# Mutating a minibinder against prefoldin subunit 5

Target, prefoldin subunit 5 from Pentapetalae: MASRKGGSSGGEGVRSLELELEKMSVEQLRAFKEQTDMEVNLLHDSLNNIRTATSRLDIASAALHDLSLRPQGKRMLVPLTASLYVPGTLDEADKVLVDVGTGYFIEKTMADGKDYCERKIKLLRSNFDQLIEIATKKKKVADEAGLILQAKLRQMGATA

Starting binder: GPISGLAAIIAIILRIIAALLDVGEVDDADLRLLERFERFAERSLRRAIANGDDDDNEEAQRALERQLRVLRRIIRRVRRRFRRQ

Computed backbone of the complex, before any changes:
Amino acid sequence: MASRKGGSSGGEGVRSLELELEKMSVEQLRAFKEQTDMEVNLLHDSLNNIRTATSRLDIASAALHDLSLRPQGKRMLVPLTASLYVPGTLDEADKVLVDVGTGYFIEKTMADGKDYCERKIKLLRSNFDQLIEIATKKKKVADEAGLILQAKLRQMGATA
Amino acid sequence: GPISGLAAIIAIILRIIAALLDVGEVDDADLRLLERFERFAERSLRRAIANGDDDDNEEAQRALERQLRVLRRIIRRVRRRFRRQ
């Protein structure tokens, strides 16, 4: 059986999608593109939120590292959350309080607090990379559906 | 089809929000985003059920239903954090 030149094995997934989109009616393509565009919009907004939150956690992790280098008893403004600061001194140079999301704080060593932040940052970055990949794929699909939709609409107008 | 990947997207978003809740970094933009996902997921599920033969497989529907339940629980948790206003 002779293989066709257009049968590149590396592109099978992309060709299958193109074929499926070509088989859709104009109304099916419109609905599909609308759904996919909404997904891309939600993904882009999600990526923006995650980028901002990751930056804040990076700042917090760097601040914990810097605090671990300072002498006990030095006065400073201590952030408890993104928007709440209290005047204070370092009571124990190796301890921090971690907000557990209910208004309660758990005491951790400085090393444990830094590790906690780093684990959360790693989790956020991993999920960020997953969302970027999904958003990139969905954007390509949405753009292709749009091109095929426009081509079908031109064909309908030309035959009229 | 239309809902086959949506459950996975919501699962990723929920992991992110849970991590942000753990460190107290959830804000109003996050809540509004979750509410948009809820409305979009509910509408997408209803369309998939109504369309019958054009439906995603039943496993995709069940996966989205599971994620929608978790999403609603997380929305309530985030709203409680913003209570007193």

All structures and binding effects described here are predicted by computation, not measured.

## 1. I13V/E25T/F40L

With the starting binder as the parent, what does I13V/E25T/F40L do?

Result: Computed binding goes down. In binder helix 2, Phe40 lies against target Gln35, Met38, Glu39 and Leu42, while the smaller leucine reaches only Met38 and Leu42. In the binder's loop, Thr25 keeps a backbone hydrogen bond to target Arg56 but loses the salt bridge. No single mutation can be blamed, and the parent stays.

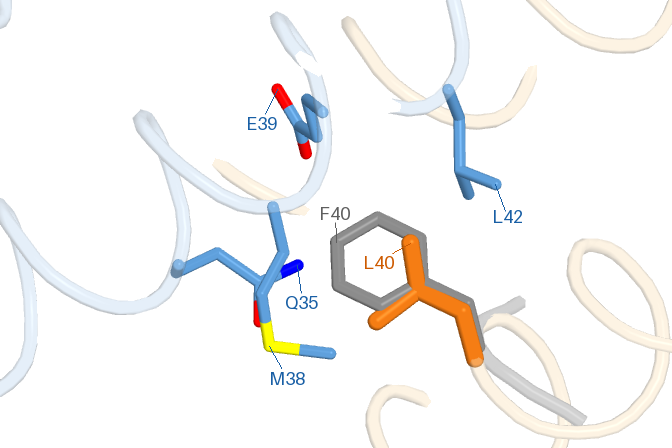
F40L beside target Gln35, Met38, Glu39 and Leu42, with the old side chain gray, the new one orange and target residues blue. In every panel, a dashed line is a polar contact in that particular model; the text follows the consensus of the predictions, so the two can differ.

## 2. I9V/I12F/R36L

How does the parent respond to I9V/I12F/R36L?

Result: The variant is strongly disfavored by the calculation and cannot be placed reliably. In the parent's helix 1, Ile9 meets target Leu43 and Ile134, and Ile12 meets Asn127, Gln130 and Leu131. Resizing both may spoil that fit, while R36L removes the charge that pairs with target Asp45.

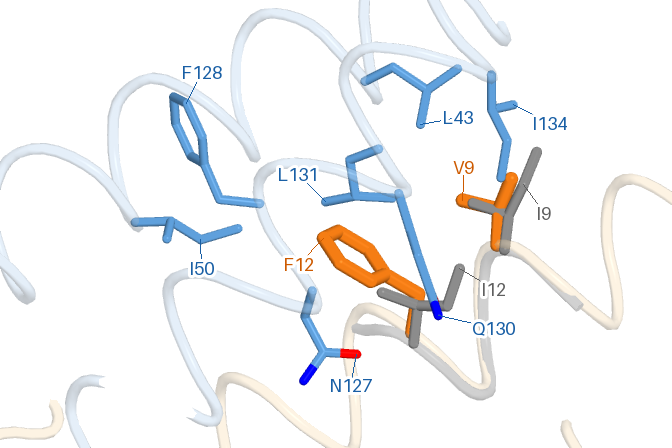
I12F and I9V laid onto the parent's pose, near target Leu43, Asn127, Gln130, Leu131 and Ile134.

## 3. I16Q/D22E/R47Q

What follows from I16Q/D22E/R47Q?

Result: The change is computed to be unfavorable. Binder Gln16 retains isoleucine's contacts with target Ile50 and Leu124 but loses Asn127, and its long polar side chain may suit those greasy neighbors poorly. Binder Glu22 preserves aspartate's interactions with target Tyr116 and Lys120.

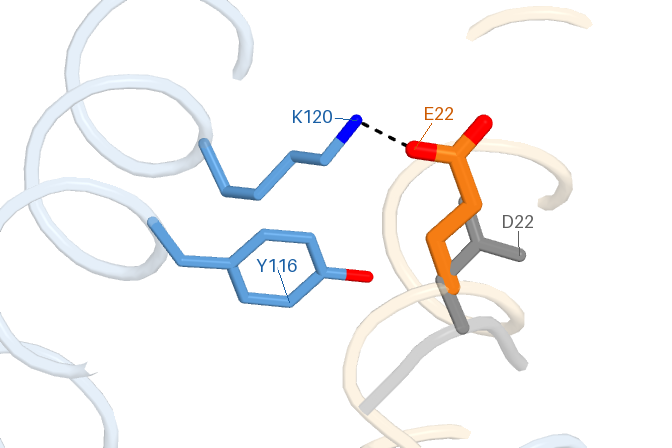
D22E with target Tyr116 and Lys120.

## 4. P2A/I3L/R47I

P2A/I3L/R47I alters the binder's N-terminal end and helix 2. What happens?

Result: Computed binding is about unchanged, and the parent is kept. Binder Pro2's backbone hydrogen bond to target Gln35 disappears, and none of the new residues holds a lasting contact, suggesting that these positions contribute little here.

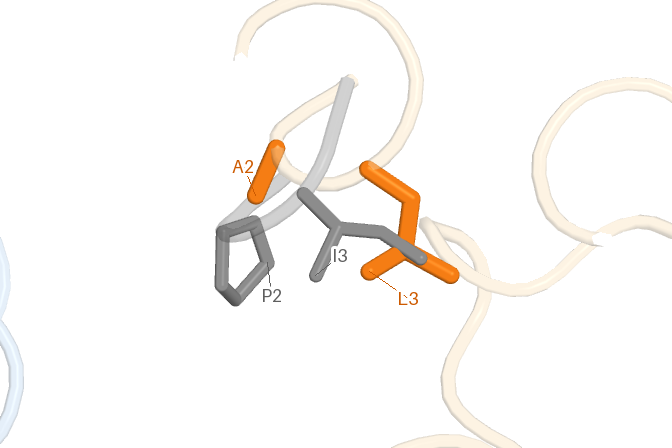
P2A and I3L, with no target residue near enough to draw.

## 5. I9R/R15E/F40T

What is the effect of I9R/R15E/F40T?

Result: By the model, this variant is less likely to bind. It adopts a different pose, with binder Arg9 against target Leu67, Ile106 and Met110, and binder Glu15 paired with target Arg56. Losing the hydrophobic Ile9 and Phe40, along with Arg15's hydrogen bonds to target Asn127 and Gln130, plausibly undermines the original arrangement.

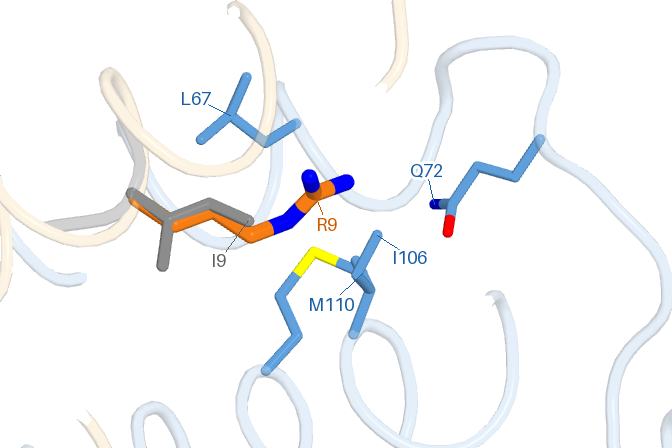
I9R near target Leu67, Ile106 and Met110, with the old binder laid onto the new pose.

## 6. I13S/L21Y/R36L

How does I13S/L21Y/R36L fare?

Result: Computed binding falls sharply, and no dependable pose emerges. Binder Ile13 and Leu21 only graze the target in the parent, whereas Arg36 rests on target Leu42 and pairs with Asp45. R36L, shared with variant 2, is a suspect, though serine at 13 could also destabilize helix 1.

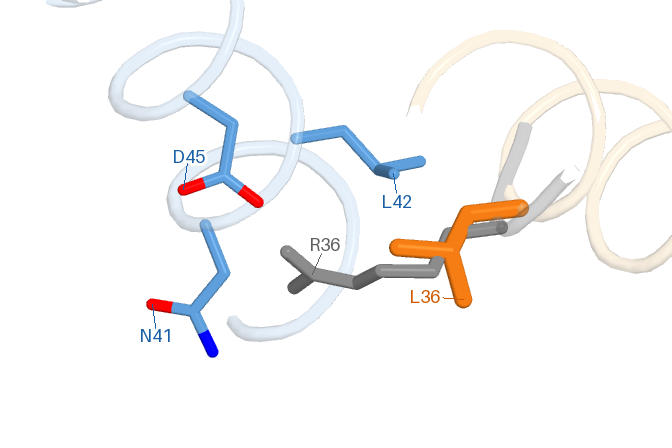
R36L beside target Asn41, Leu42 and Asp45.

## 7. A19L/A29L/F40Y

A19L/A29L/F40Y enlarges three side chains. What does the calculation say?

Result: It strongly disfavors the variant. Locally, contacts grow: binder Leu19 settles against target Lys120, Leu123 and Leu124, and Tyr40 adds hydrogen bonds to target Gln35 and Glu39. Elsewhere, binder Glu25 loses its backbone hydrogen bond to target Arg56, and binder Arg81 its salt bridge to target Asp99. These contacts do not readily explain so large a drop.

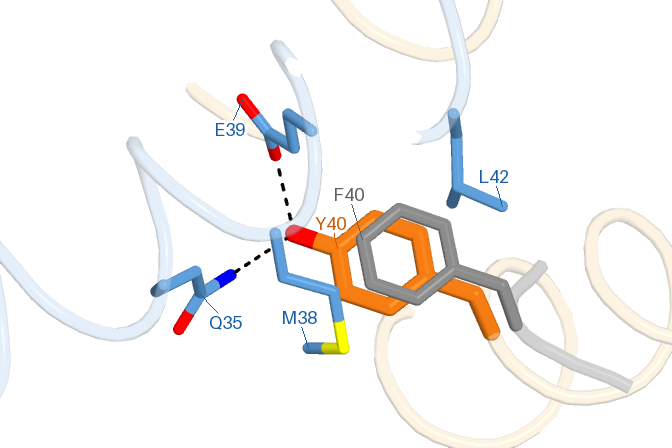
F40Y among target Gln35, Met38, Glu39 and Leu42.

## 8. D22A/G24D/R81M

What comes of rearranging charges with D22A/G24D/R81M?

Result: The combination is computed to be unfavorable. Binder Ala22 cannot form the salt bridge to target Lys120, nor Met81, in helix 3, the one to target Asp99. The binder's new loop residue Asp24 also brings a negative charge close to that aspartate, so poorer charge matching is the likely cause.

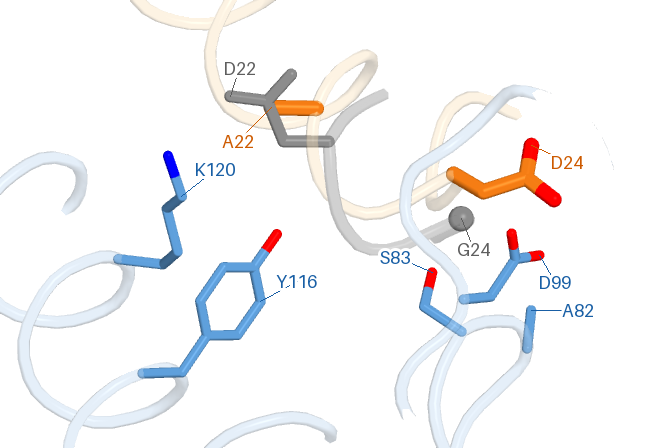
D22A and G24D near target Asp99, Tyr116 and Lys120.

## 9. F37I/F40M/S44D

F37I/F40M/S44D lies entirely in helix 2. How does it compare with the parent?

Result: It is far less likely to bind, by the model. Binder Ile37 still touches target Leu42, and Asp44 still hydrogen-bonds to target Gln35, but Met40 lets go of target Gln35 and Glu39. Broad aromatic rings may cover this target helix better than aliphatic chains do.

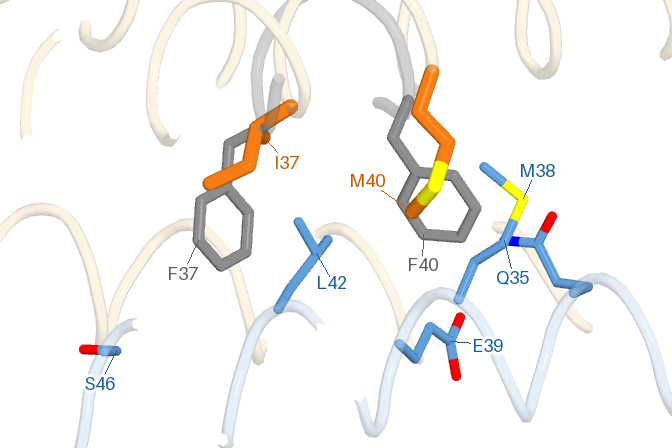
F40M and F37I facing target Gln35, Met38, Glu39 and Leu42.

## 10. E25Y/L33V/F40S

What does E25Y/L33V/F40S do?

Result: Computed binding drops steeply, leaving the binder's placement uncertain. Serine offers little of binder Phe40's nonpolar surface, and valine shortens the side chain that meets target Ser46. Tyrosine at 25 adds bulk beside target Arg56 and cannot form a salt bridge. Any of these could contribute.

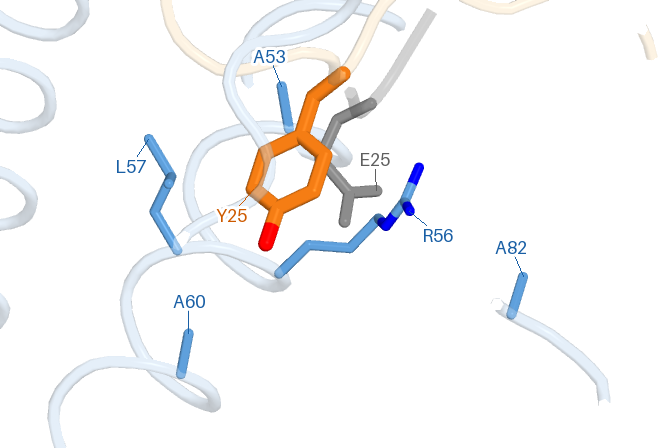
E25Y near target Ala53, Arg56 and Leu57.

## 11. I16G/D22N/L33I

How is I16G/D22N/L33I judged?

Result: The calculation disfavors it. Binder Gly16 has no side chain to reach target Ile50 and may loosen helix 1. Neutral Asn22 stays against target Lys120 without the salt bridge and loses the backbone hydrogen bond to target Tyr116. Binder Ile33 shifts from target Ser46 to Asp45 and Asn49.

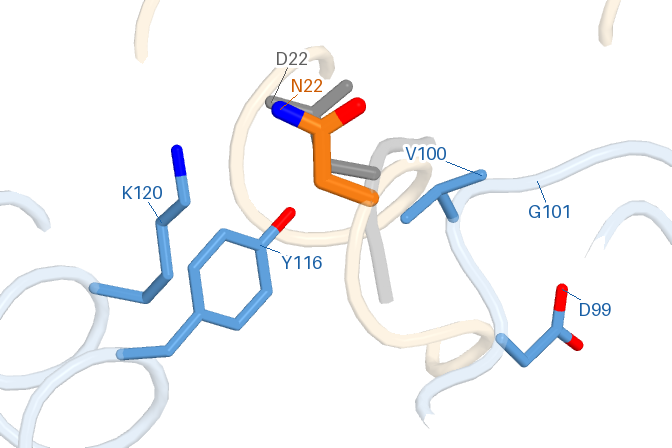
D22N beside target Asp99, Tyr116 and Lys120.

## 12. L20Y/A29D/R36M

What happens with L20Y/A29D/R36M?

Result: The variant is computed to be highly unfavorable, with no trustworthy pose. Binder Leu20 sits against target Ala53 and Leu124 in the parent, where tyrosine may be too bulky. Methionine keeps much of binder Arg36's length but lacks the charge that complements target Asp45.

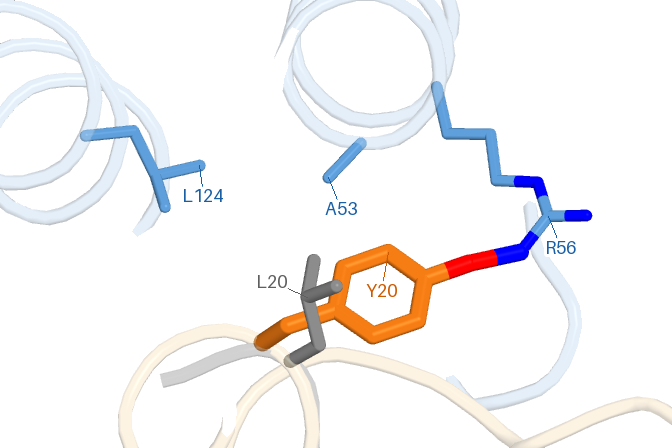
L20Y with target Ala53, Arg56 and Leu124.

## 13. A19F/V23R/F37V

Which way does A19F/V23R/F37V move computed binding?

Result: It goes down by a wide margin. At the end of binder helix 1, Val23 nestles among target Leu57, Tyr116 and Lys120; arginine exchanges this for a backbone hydrogen bond to target Ser83. Binder Phe19 reaches target Leu57, Lys120 and Leu124, but its neighbors Leu20 and Asp22 lose contacts, suggesting crowding.

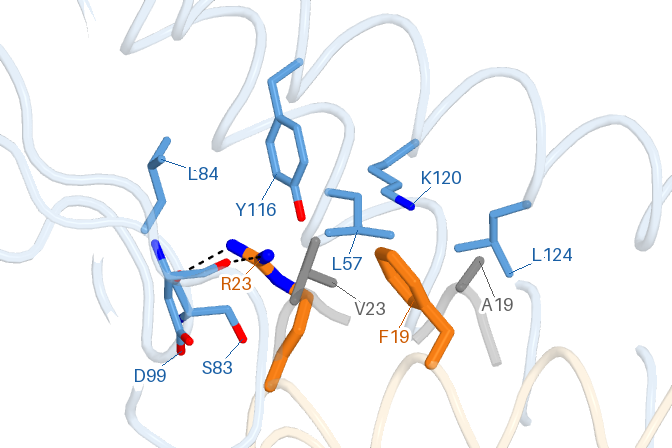
V23R and A19F near target Leu57, Ser83, Tyr116, Lys120 and Leu124.

## 14. L6M/V23M/D30A

What is the outcome of L6M/V23M/D30A?

Result: The model makes binding less likely. Binder Met23 keeps valine's partners and adds target Cys117, while Met6 leans on target Glu39. However, binder Ala30 forfeits the hydrogen bond to target Asn49, and binder Glu25 its backbone bond to target Arg56. The added packing apparently fails to offset these polar losses.

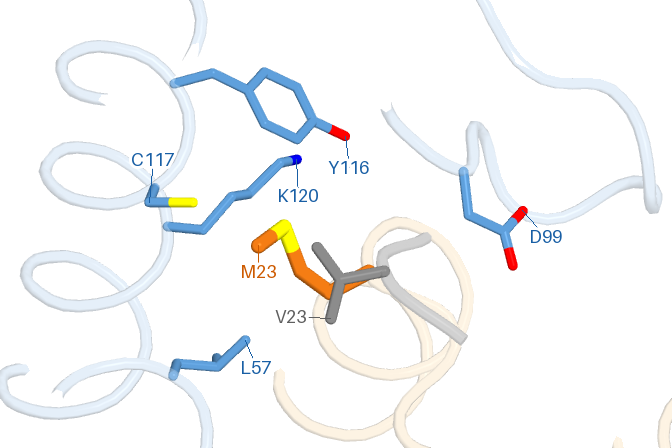
V23M among target Leu57, Tyr116, Cys117 and Lys120.

## 15. G5E/A19I/L20Q

How does the parent respond to G5E/A19I/L20Q, all in helix 1?

Result: Computed binding goes up, and this variant becomes the parent. Binder Glu5 forms a salt bridge with target Lys138, where glycine made no lasting contact. Ile19 fits against target Lys120, Leu123 and Leu124, which alanine only brushed, and Gln20 keeps target Ala53 while losing Leu124.

The new charge pair and nonpolar surface plausibly outweigh some lost packing nearby. Yet Leu19 reaches the same residues in disfavored variant 7, so filling that space does not guarantee a gain.

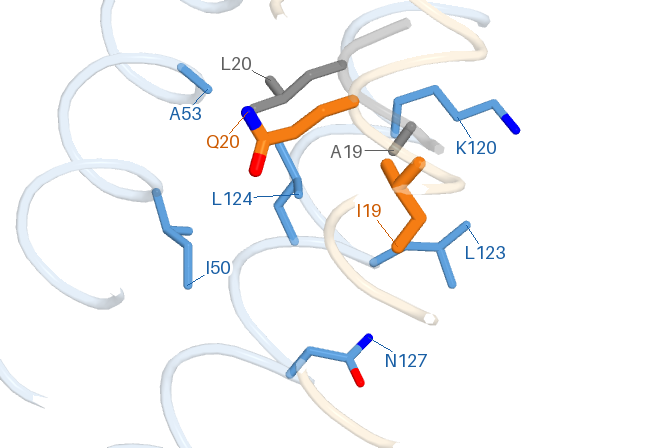
A19I and L20Q beside target Ala53, Lys120, Leu123 and Leu124.

## 16. E5D/R36P/F40I

What does E5D/R36P/F40I do to this parent?

Result: The calculation heavily disfavors it, so the parent stands. Binder Asp5 maintains the salt bridge to target Lys138, which points toward helix 2 as the trouble. There, Pro36 loses the pairing with target Asp45 and may distort the helix, while Ile40 retains only target Met38.

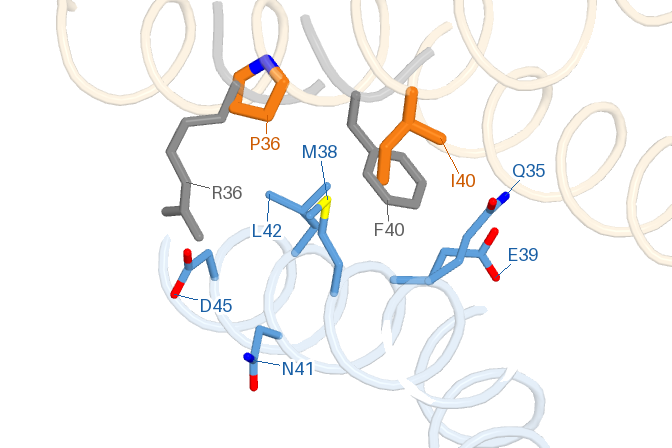
F40I and R36P facing target Met38, Glu39, Leu42 and Asp45.

## 17. I13L/L33K/R43E

How does I13L/L33K/R43E fare?

Result: Binding is much less likely by the model, which settles on no reliable pose. In the parent, binder Leu33 lies against target Leu42, Asp45 and Ser46, and Ile13 against target Leu131. Burying lysine's charge at 33 may be costly despite the nearby aspartate, although the other mutations could share responsibility.

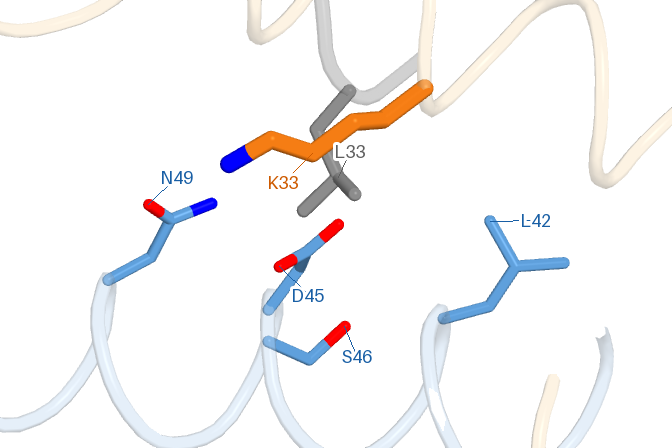
L33K near target Leu42, Asp45, Ser46 and Asn49.

## 18. I16T/E25T/E38V

What follows from I16T/E25T/E38V?

Result: The variant is computed to be favorable and replaces the parent. Binder Thr16 gives up target Leu131, keeps Ile50 and hydrogen-bonds to Asn127, which loses its bond to binder Arg15. Threonine's methyl and hydroxyl seem suited to this mixed surface.

Binder Thr25 trades the salt bridge with target Arg56 for a backbone hydrogen bond, and rests against target Ala53 and Arg56. Binder Val38 makes no persistent target contact. E25T also appears in disfavored variant 1, so its own contribution is unresolved.

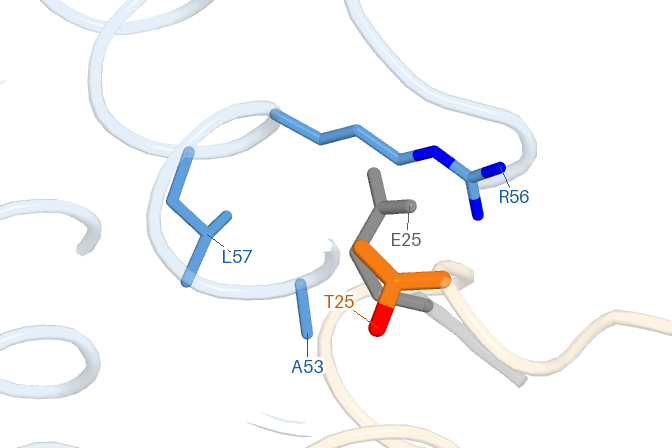
E25T beside target Ala53, Arg56 and Leu57.

## The final design and what the target wants

The best design by the calculation is variant 18, which carries G5E/I16T/A19I/L20Q/E25T/E38V relative to the start and has a confidently predicted interface.

Final binder: GPISELAAIIAIILRTIAIQLDVGTVDDADLRLLERFVRFAERSLRRAIANGDDDDNEEAQRALERQLRVLRRIIRRVRRRFRRQ

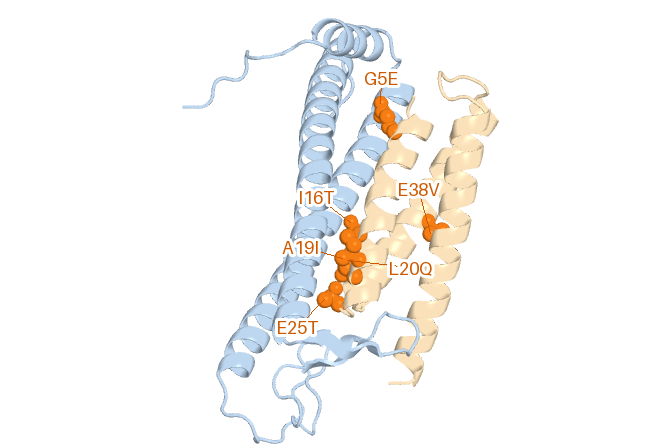
The final complex, with the target pale blue, the binder pale orange and side chains that differ from the start as orange spheres.

Because mutations come in groups, preferences at single positions are inferences. Along binder helix 1, the predictions favor compact, branched nonpolar side chains: Ile9 against target Leu43 and Ile134, Ile12 against Leu131, Ile19 against Leu123 and Leu124, and Val23 against Leu57 and Tyr116. Threonine suits position 16, beside target Ile50 and Asn127. Acidic binder residues 5 and 22 complement target Lys138 and Lys120.

In the binder's loop, the favored design meets target Arg56 with a backbone hydrogen bond from Thr25 and a salt bridge from Asp27. Along helix 2, the predictions favor keeping Leu33, Phe37 and Phe40 around target Leu42, with Arg36 paired to target Asp45. Binder Asp30 hydrogen-bonds to target Asn49, and binder Ser44 and Arg47 to target Gln35.

Every variant that replaces binder Asp22, Leu33, Arg36 or Phe40 is computed to be unfavorable. The predictions also argue against charges at binder positions 9, 23 and 33, aromatic bulk at 12, 19 and 20, glycine or proline at helical contact sites, and an added acid beside target Asp99.